The target is the UPF0102 protein HMPREF0491_01044 from Lachnospiraceae; the sequence shown may be one domain of it. The binder is a minibinder, a small folded protein that covers part of the target's surface.

Target sequence: MNKREIGKTGEIKAAKYLESMGVNILERNYQNRFGEIDIIGKEGNILLFIEVKYRKNESFGYPLESIGYFKRERIKKLARYYLNEKHYYGAMVRFDCIGIIGDRIDWVKGAFY

Starting design: MSIKEKIKEKYGLSDEEIEKIVKAFRKIPEEQANDNEYFFFEHPGGPFLVSVKELLELAEELQ

Models, not experiments, supply both the structures and the verdicts on whether an edit strengthens, weakens or preserves binding.

The starting design lays its first strand alongside a target strand. The backbones of binder Tyr38 and Phe40 hydrogen-bond with those of target Val93, Gly90 and Ala91. Tyr38 also hydrogen-bonds to target Lys76 and rests on Phe95 and Tyr113. Its neighbor Phe39 covers Gly90 and Met92, while Phe40 sits among Arg80, Leu83, Asn84, Tyr88 and Tyr89. Further along the strand, Glu42 lies against Tyr89.

Other parts of the binder frame this strand. In the loops, Ile28 meets Met92, Asn36 meets Gly110 and Tyr113, and Glu37 touches Met92 and forms a salt bridge with Arg94. On the second strand, Pro47 contacts Asn84 and Tyr89, and Leu49 contacts Val93 and Phe95. Val52, on the third helix, adds to the cover over Met92. The starting design is the first "current lead", the design against which each mutant is compared.

## E37K

This edit reverses a charge in the loop before the first strand. Glu37 of the binder packs against target Met92 and Arg94 and pairs its negative charge with the arginine's positive one.

E37K is predicted to be roughly binding-neutral, so the current lead stays as it was. Lys37 now sits close to Arg94 with a like charge, yet it packs on Ile46 as well as Met92 and Arg94. Nearby, Asn36 loses its packing on Gly110 and Tyr113, and Phe39 loses Met92. A plausible reading is that the long lysine chain's added packing offsets the lost charge pairing.

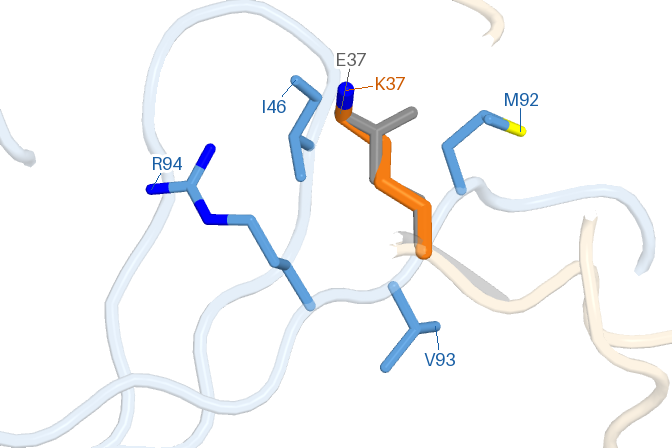
Close-up of the target bound by the E37K variant, with the old side chain gray, the new one orange, and target residues Ile46, Met92, Val93 and Arg94 blue. The close-ups each come from a single predicted structure, whose polar contacts are dashed; the description keeps to bonds found in a majority of the models.

## F39I/F40N

Both edits fall on the first strand. Phe39 covers target Gly90 and Met92. Phe40 packs among Arg80, Leu83, Asn84, Tyr88 and Tyr89, while its backbone pairs with Gly90 and Ala91.

F39I/F40N, when placed in the current lead, is predicted to shift binding to the target strongly and unfavorably. The edits are not carried forward. The model settles on no reliable placement for this mutant, so its new contacts cannot be read. The likely reason is the loss of aromatic surface, made worse at position 40 by a polar amide, though the two edits are not separated.

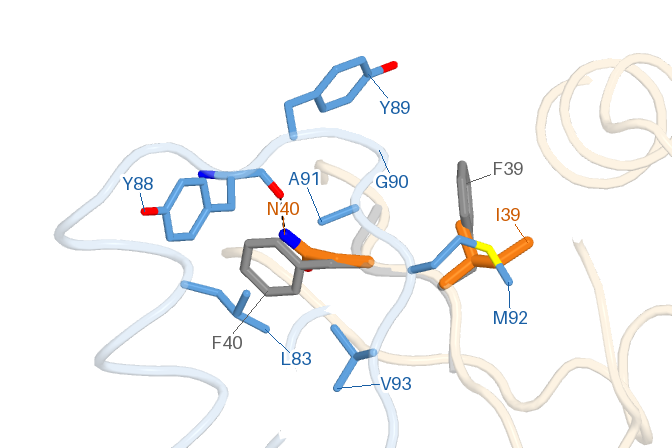
Close-up of the target bound by the F39I/F40N variant, showing target residues Leu83, Tyr88, Tyr89, Gly90, Ala91, Met92 and Val93.

## Q32E/A33G/F40L

Two edits lie in the loop before the first strand, where Gln32 grazes target Asn45 and Met92 and Ala33 grazes Met92. The third replaces Phe40, with its broad packing around Leu83, Tyr88 and Tyr89.

The target is expected to associate far less readily with the Q32E/A33G/F40L variant than with the current lead, which is kept. Again the modelled pose is too uncertain to show what the new residues touch. Leucine is hydrophobic but smaller than phenylalanine and not aromatic, so it may fill the site around position 40 poorly. The loop edits could also contribute.

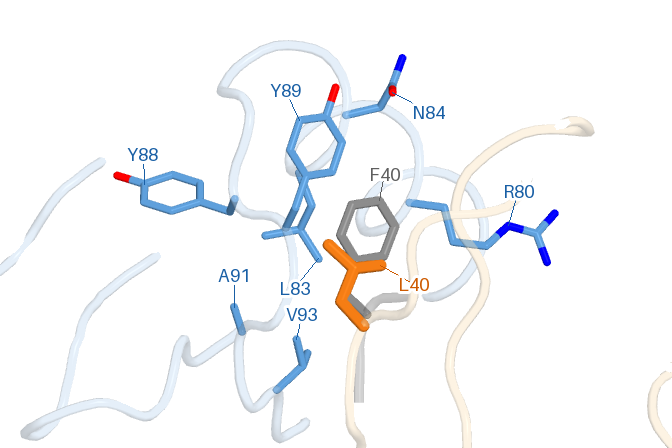
Close-up of the target bound by the variant carrying F40L, showing target residues Arg80, Leu83, Asn84, Tyr88, Tyr89, Ala91 and Val93.

## N36Q/F40R/E42L

Asn36, in the loop, packs on target Gly110 and Tyr113. Phe40 fills its site on the first strand, and Glu42, near that strand's end, lies against Tyr89. This mutant changes all three.

Predicted affinity for N36Q/F40R/E42L: a large decline from the current lead, which remains in place. No dependable bound pose emerges, so the fate of each contact is unknown. One likely contributor is F40R, which puts a positive charge where an aromatic ring had packed, close to the target's own Arg80. The shares of N36Q and E42L cannot be told apart from it.

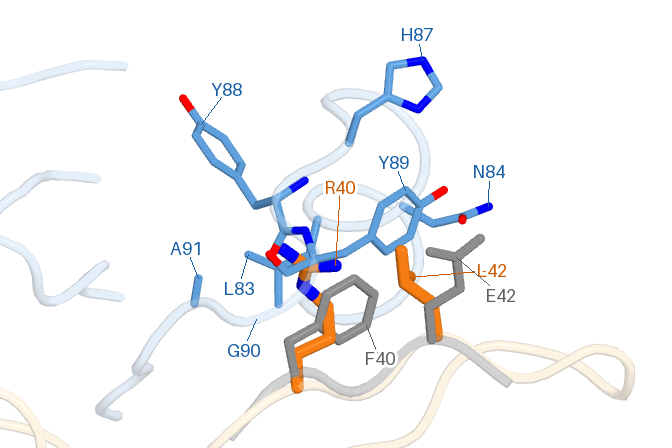
Close-up of the F40R and E42L edits, with the variant laid onto the earlier design's pose and target residues Leu83, Asn84, His87, Tyr88, Tyr89, Gly90 and Ala91 drawn.

## D35Y/E37Q/F39E

Asp35 only brushes target Tyr113 from the loop. Glu37 packs on Met92 and Arg94 and holds its salt bridge with the arginine. Phe39, on the strand, covers Gly90 and Met92.

D35Y/E37Q/F39E is predicted to be a loss for binding, and none of it is carried forward. The model gives no trustworthy position for the altered residues. F39E is a reasonable suspect, since it swaps a hydrophobic ring for a charged side chain where the ring had met Met92. E37Q also removes a charge that had faced Arg94, and the trial does not divide the effect.

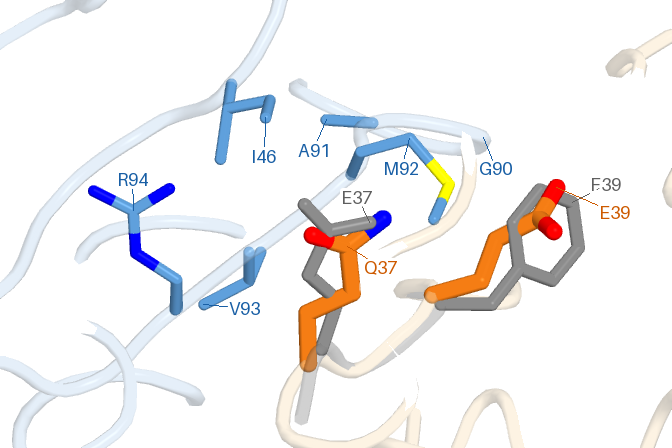
Close-up of the target bound by the variant carrying E37Q and F39E, showing target residues Ile46, Gly90, Ala91, Met92, Val93 and Arg94.

## Q32D/Y38F

Gln32 grazes target Asn45 and Met92 from the loop. Tyr38, on the first strand, hydrogen-bonds to Lys76, packs on Phe95 and Tyr113, and pairs through its backbone with Val93.

Q32D/Y38F, when placed in the current lead, is predicted to shift binding to the target favorably. Both edits are carried forward, and this mutant becomes the current lead. Asp32 makes the same slight contacts as before. Phe38 loses the hydrogen bond to Lys76 but packs on that residue instead, keeping Phe95, Tyr113 and the backbone pairing. Phenylalanine's less polar ring may suit these packing contacts, although Q32D could share the credit.

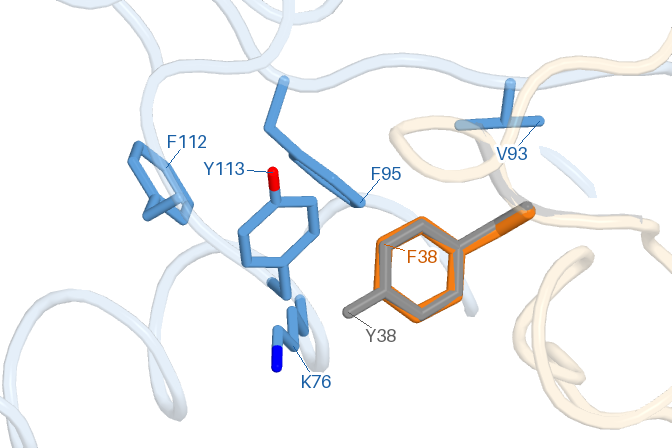
Close-up of the target bound by the variant carrying Y38F, showing target residues Lys76, Val93, Phe95, Phe112 and Tyr113.

## I28V/H43G/E57K

Ile28 packs on target Met92 from its loop. His43, on the first strand, and Glu57, on the third helix, have no steady contact with the target.

The target is expected to associate more readily with the I28V/H43G/E57K variant than with the current lead, so all three edits are kept in a new lead. Val28 still packs on Met92, and positions 43 and 57 still touch nothing steadily. Elsewhere, Glu37 gains Ile46, while Pro47 loses Tyr89 and Leu49 loses Leu83. These mixed changes do not explain the gain, and no single edit can claim it.

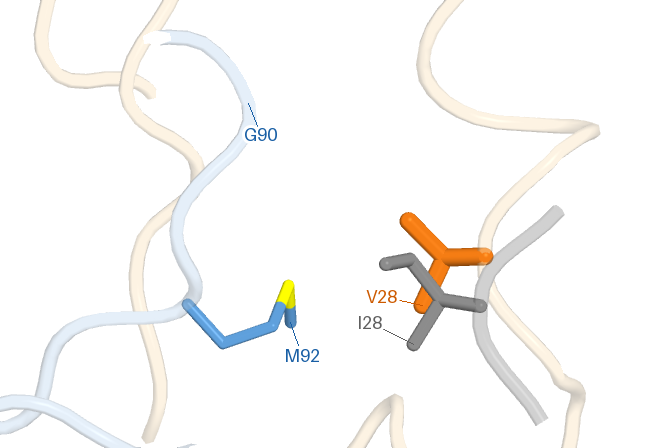
Close-up of the target bound by the variant carrying I28V, showing target residues Gly90 and Met92.

## D32Y/E42R/P47G

In the current lead, Asp32 lightly touches target Met92, Glu42 packs on Tyr89, and Pro47, on the second strand, packs on Asn84.

Predicted affinity for D32Y/E42R/P47G: a decline from the current lead, which therefore stands. Tyr32 grazes Asn45 as well as Met92, and Arg42 still lies on Tyr89. Gly47 makes backbone hydrogen bonds to Arg80 and Asn84 but no longer packs on Asn84. Asn36 gains Tyr113, and Glu37 loses Ile46. Glycine's lack of a side chain may cost more than its new hydrogen bonds return, but the other edits obscure the point.

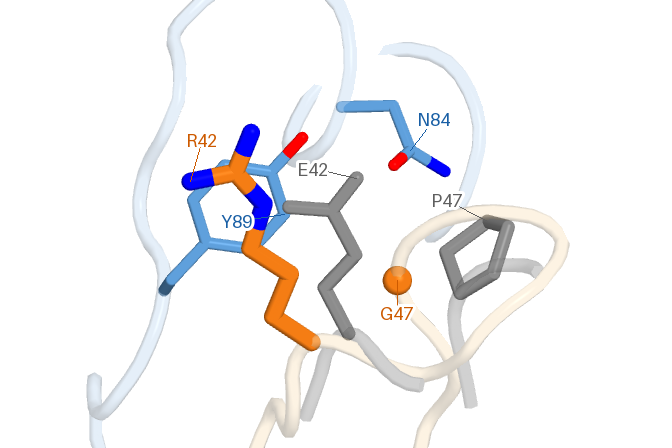
Close-up of the target bound by the variant carrying E42R and P47G, showing target residues Asn84 and Tyr89.

## P47V

This edit stands alone. Pro47, on the second strand, packs on target Asn84.

P47V is predicted to be a gain for binding, and the mutant becomes the current lead. Val47 packs on Asn84 just as proline did, and the only other listed change is a loss: Glu37 no longer reaches Ile46. Because nothing else is edited, the predicted gain belongs to P47V. The contacts do not show where it comes from, only that a small hydrophobic side chain is well accepted here.

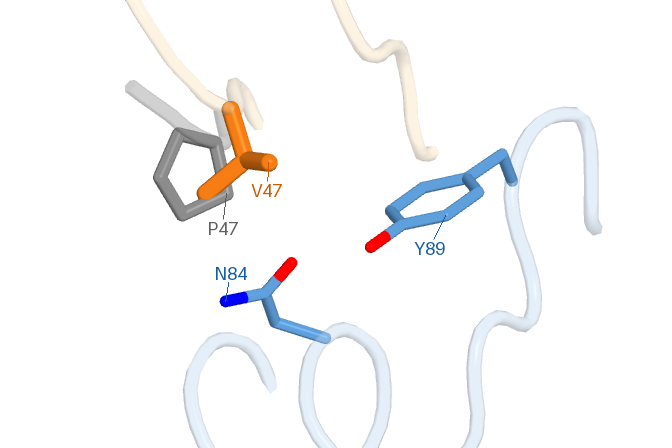
Close-up of the target bound by the P47V variant, showing target residues Asn84 and Tyr89.

## N36D/F39L

Asn36 packs on target Gly110 and Tyr113 from the loop, and Phe39 covers Gly90 and Met92 from the first strand. The edits give the first an acid and the second a smaller, non-aromatic side chain.

N36D/F39L, when placed in the current lead, is predicted to shift binding to the target strongly and unfavorably. The lead is unchanged. Asp36 keeps Gly110 and gains Arg94 but loses Tyr113. Leu39 still packs on Gly90 and Met92, and Glu37 loses Met92. Losing Phe39's aromatic ring may matter even though the same neighbors are touched, but N36D is equally open to suspicion.

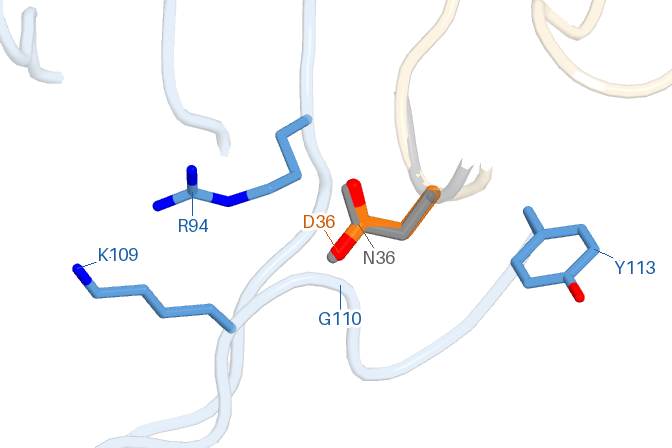
Close-up of the target bound by the variant carrying N36D, showing target residues Arg94, Lys109, Gly110 and Tyr113.

## R26K/A33S/N36D

Arg26, on the second helix, has no steady contact with the target. Ala33 skims Met92, and Asn36 packs on Gly110 and Tyr113.

The target is expected to associate far less readily with the R26K/A33S/N36D variant than with the current lead, which is retained. The modelled contacts are all preserved: Lys26 touches nothing steadily, Ser33 still skims Met92, and Asp36 still packs on Gly110 and Tyr113. The contacts therefore do not explain so large a drop. The added negative charge at position 36 is a possible cause, not an isolated one.

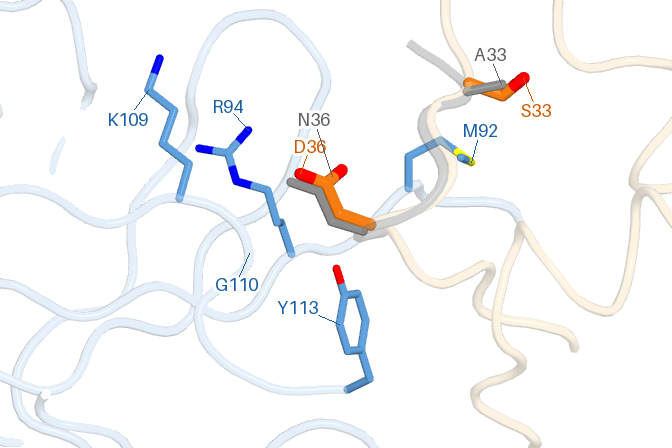
Close-up of the target bound by the variant carrying A33S and N36D, showing target residues Met92, Arg94, Lys109, Gly110 and Tyr113.

## E37D/F38L/V47H

Glu37 packs on target Met92 and Arg94. Phe38 packs on Phe95 and Tyr113 and pairs through its backbone with Val93. Val47 packs on Asn84.

Predicted affinity for E37D/F38L/V47H: no clear departure from the current lead, so the lead stays. The shorter Asp37 keeps Met92 but loses Arg94. Leu38 retains its predecessor's contacts. His47 packs on Asn84, hydrogen-bonds to it, and makes a backbone hydrogen bond to Arg80. Leu49 gains Leu83, while Asn36 loses Gly110. Gains and losses may roughly cancel, and separate effects could be hidden in the total.

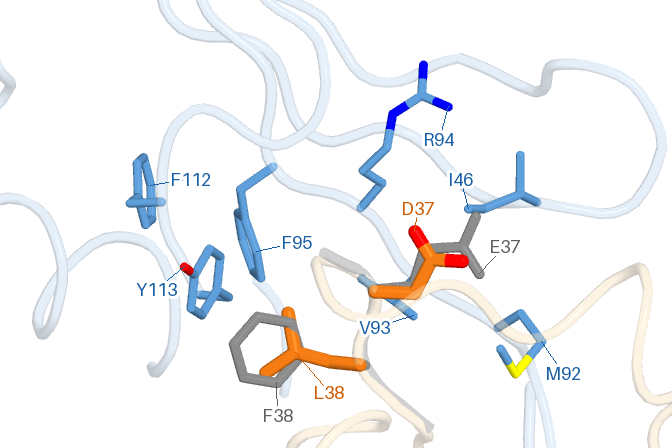
Close-up of the target bound by the variant carrying E37D and F38L, showing target residues Ile46, Met92, Val93, Arg94, Phe95, Phe112 and Tyr113.

## V28N/D32V

Both edits are in loops. Val28 packs on target Met92, and Asp32 lightly touches Asn45 and Met92.

V28N/D32V is predicted to be a loss for binding, and the current lead is kept. Asn28 gives up the packing on Met92, and its side chain hydrogen-bonds to the backbone of Gly90. Val32 loses steady contact altogether, while Asn36 gains a side-chain hydrogen bond to the backbone of Gly110. The likely reason is that a polar amide replaces hydrophobic cover over Met92, though D32V may add to the loss.

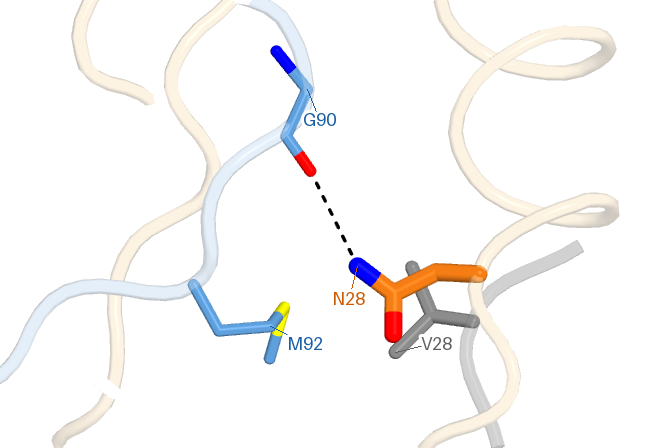
Close-up of the target bound by the variant carrying V28N, showing target residues Gly90 and Met92.

## F39L/E42L/E60K

Phe39 covers target Gly90 and Met92, and Glu42 packs on Tyr89, both from the first strand. Glu60, on the third helix, has no steady contact with the target.

F39L/E42L/E60K, when placed in the current lead, is predicted to shift binding to the target strongly and unfavorably. The lead does not change. The model cannot place this mutant with confidence, so no new contacts can be described. The loss of the ring at position 39 may contribute, as may the exchange of a charged side chain for a hydrophobic one at position 42.

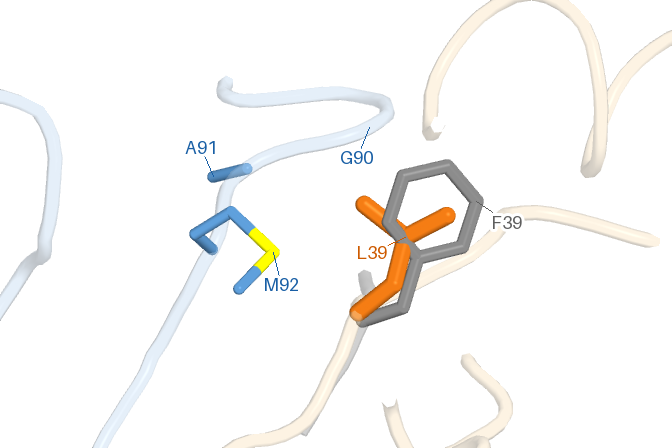
Close-up of the target bound by the variant carrying F39L, showing target residues Gly90, Ala91 and Met92.

## E37A/L56K

Glu37 packs on target Met92 and Arg94 from the loop. Leu56, on the third helix, makes no steady contact with the target.

The target is expected to associate more readily with the E37A/L56K variant than with the current lead, and both edits enter a new lead. Ala37 only skims Met92 and Val93, and Lys56 remains without steady contact. The interface thus loses packing at position 37 while predicted binding improves, which the contacts do not explain. Long, charged Glu37 at least appears dispensable, but L56K may account for some or all of the gain.

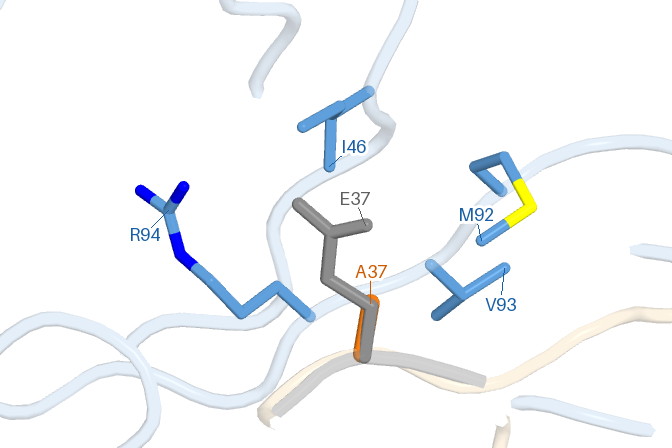
Close-up of the target bound by the variant carrying E37A, showing target residues Ile46, Met92, Val93 and Arg94.

## F40M

This single edit tests the ring at the heart of the first strand. Phe40 packs on target Arg80, Leu83, Asn84, Tyr88 and Tyr89, with its backbone paired to Gly90 and Ala91.

Predicted affinity for F40M: a large decline from the current lead, which is retained. Met40 keeps the backbone pairing and packs on Leu83, Tyr88, Tyr89 and Ala91, but loses Arg80 and Asn84. Val47 gains packing and a backbone hydrogen bond on Arg80, while Asn36 loses Gly110 and Phe38 loses Lys76. Methionine is hydrophobic but not aromatic, so the ring itself seems to matter here.

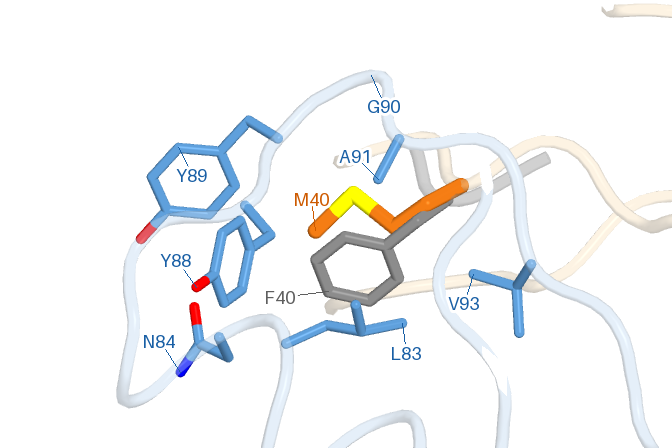
Close-up of the target bound by the F40M variant, showing target residues Leu83, Asn84, Tyr88, Tyr89, Gly90, Ala91 and Val93.

## F40A/E42K/L49V

Phe40 has the same broad contacts as before, and Glu42 packs on target Tyr89. Leu49, on the second strand, packs on Arg80, Val93 and Phe95.

F40A/E42K/L49V is predicted to be a loss for binding, so the current lead remains. Ala40 keeps its backbone pairing but packs only on Tyr88. Lys42 stays on Tyr89, and Val49 retains only Val93. Phe38 gains Val93, Phe39 gains Ala91, and Val47 gains Leu83. Smaller side chains at positions 40 and 49 probably leave hydrophobic surface uncovered, which these new contacts do not make good.

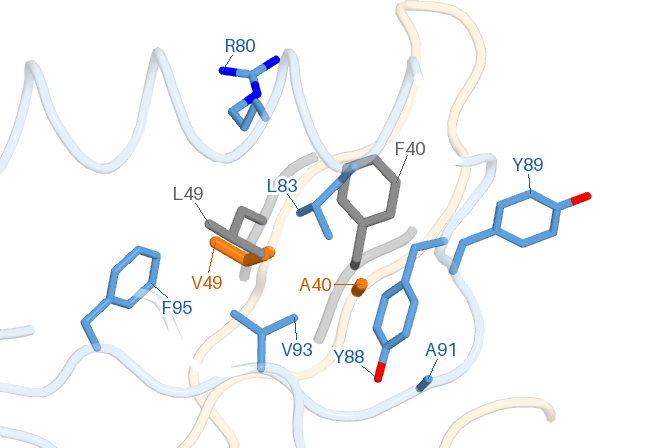
Close-up of the target bound by the variant carrying F40A and L49V, showing target residues Arg80, Leu83, Tyr88, Tyr89, Ala91, Val93 and Phe95.

## N36Y

Asn36, in the loop before the first strand, packs on target Gly110. The edit substitutes a larger, aromatic side chain.

N36Y, when placed in the current lead, is predicted to leave binding to the target about where it was, and it is not carried forward. Tyr36 packs on Tyr113 instead of Gly110. One contact seems to replace another of similar worth.

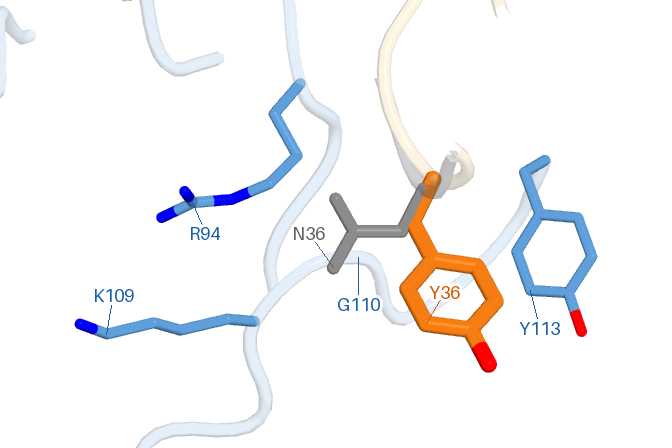
Close-up of the target bound by the N36Y variant, showing target residues Arg94, Lys109, Gly110 and Tyr113.

## The final design

The overall best is the lead formed by E37A/L56K, which also carries Q32D, Y38F, I28V, H43G, E57K and P47V. It is predicted to bind far better than the starting design; whether it binds in reality is unknown.

Final design: MSIKEKIKEKYGLSDEEIEKIVKAFRKVPEEDANDNAFFFFEGPGGVFLVSVKELKKLAEELQ

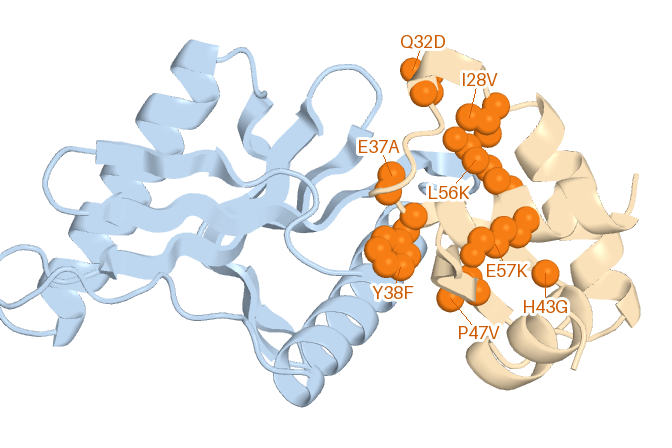
The whole final complex, with the target pale blue, the binder pale orange, and the side chains that differ from the starting design shown as orange spheres.

## What this target wants from a binder

The predictions favor a binder strand paired with target residues Gly90 to Val93 and carrying aromatic side chains. Position 40 is the clearest case: it wants phenylalanine, to pack among Arg80, Leu83, Asn84, Tyr88 and Tyr89. Methionine alone brings a large predicted loss, and every other replacement appears in a losing mutant. Phenylalanine also looks best at position 39, over Gly90 and Met92, although its replacements were never tested alone.

Position 38 wants a hydrophobic side chain near Lys76, Phe95 and Tyr113. Phenylalanine sits in a winning pair, and leucine in a neutral combination. Position 28 favors a small hydrophobic residue against Met92, with polar asparagine best avoided. At position 47, valine is the one clearly credited gain, while glycine appears only in a losing mutant. Leucine at position 49 is worth keeping for its wider packing, though valine there was tried only alongside F40A and E42K.

Other positions call for more caution. Position 37 does not seem to need its acid, since lysine is neutral and alanine belongs to a winning pair. At position 36, tyrosine is tolerated, but aspartate appears in two strongly losing mutants and is best avoided. Glutamate at position 42 is the safe choice, as leucine, arginine and lysine there all come in losing combinations. Above all, the predictions favor protecting the aromatic strand first and adjusting its surroundings second.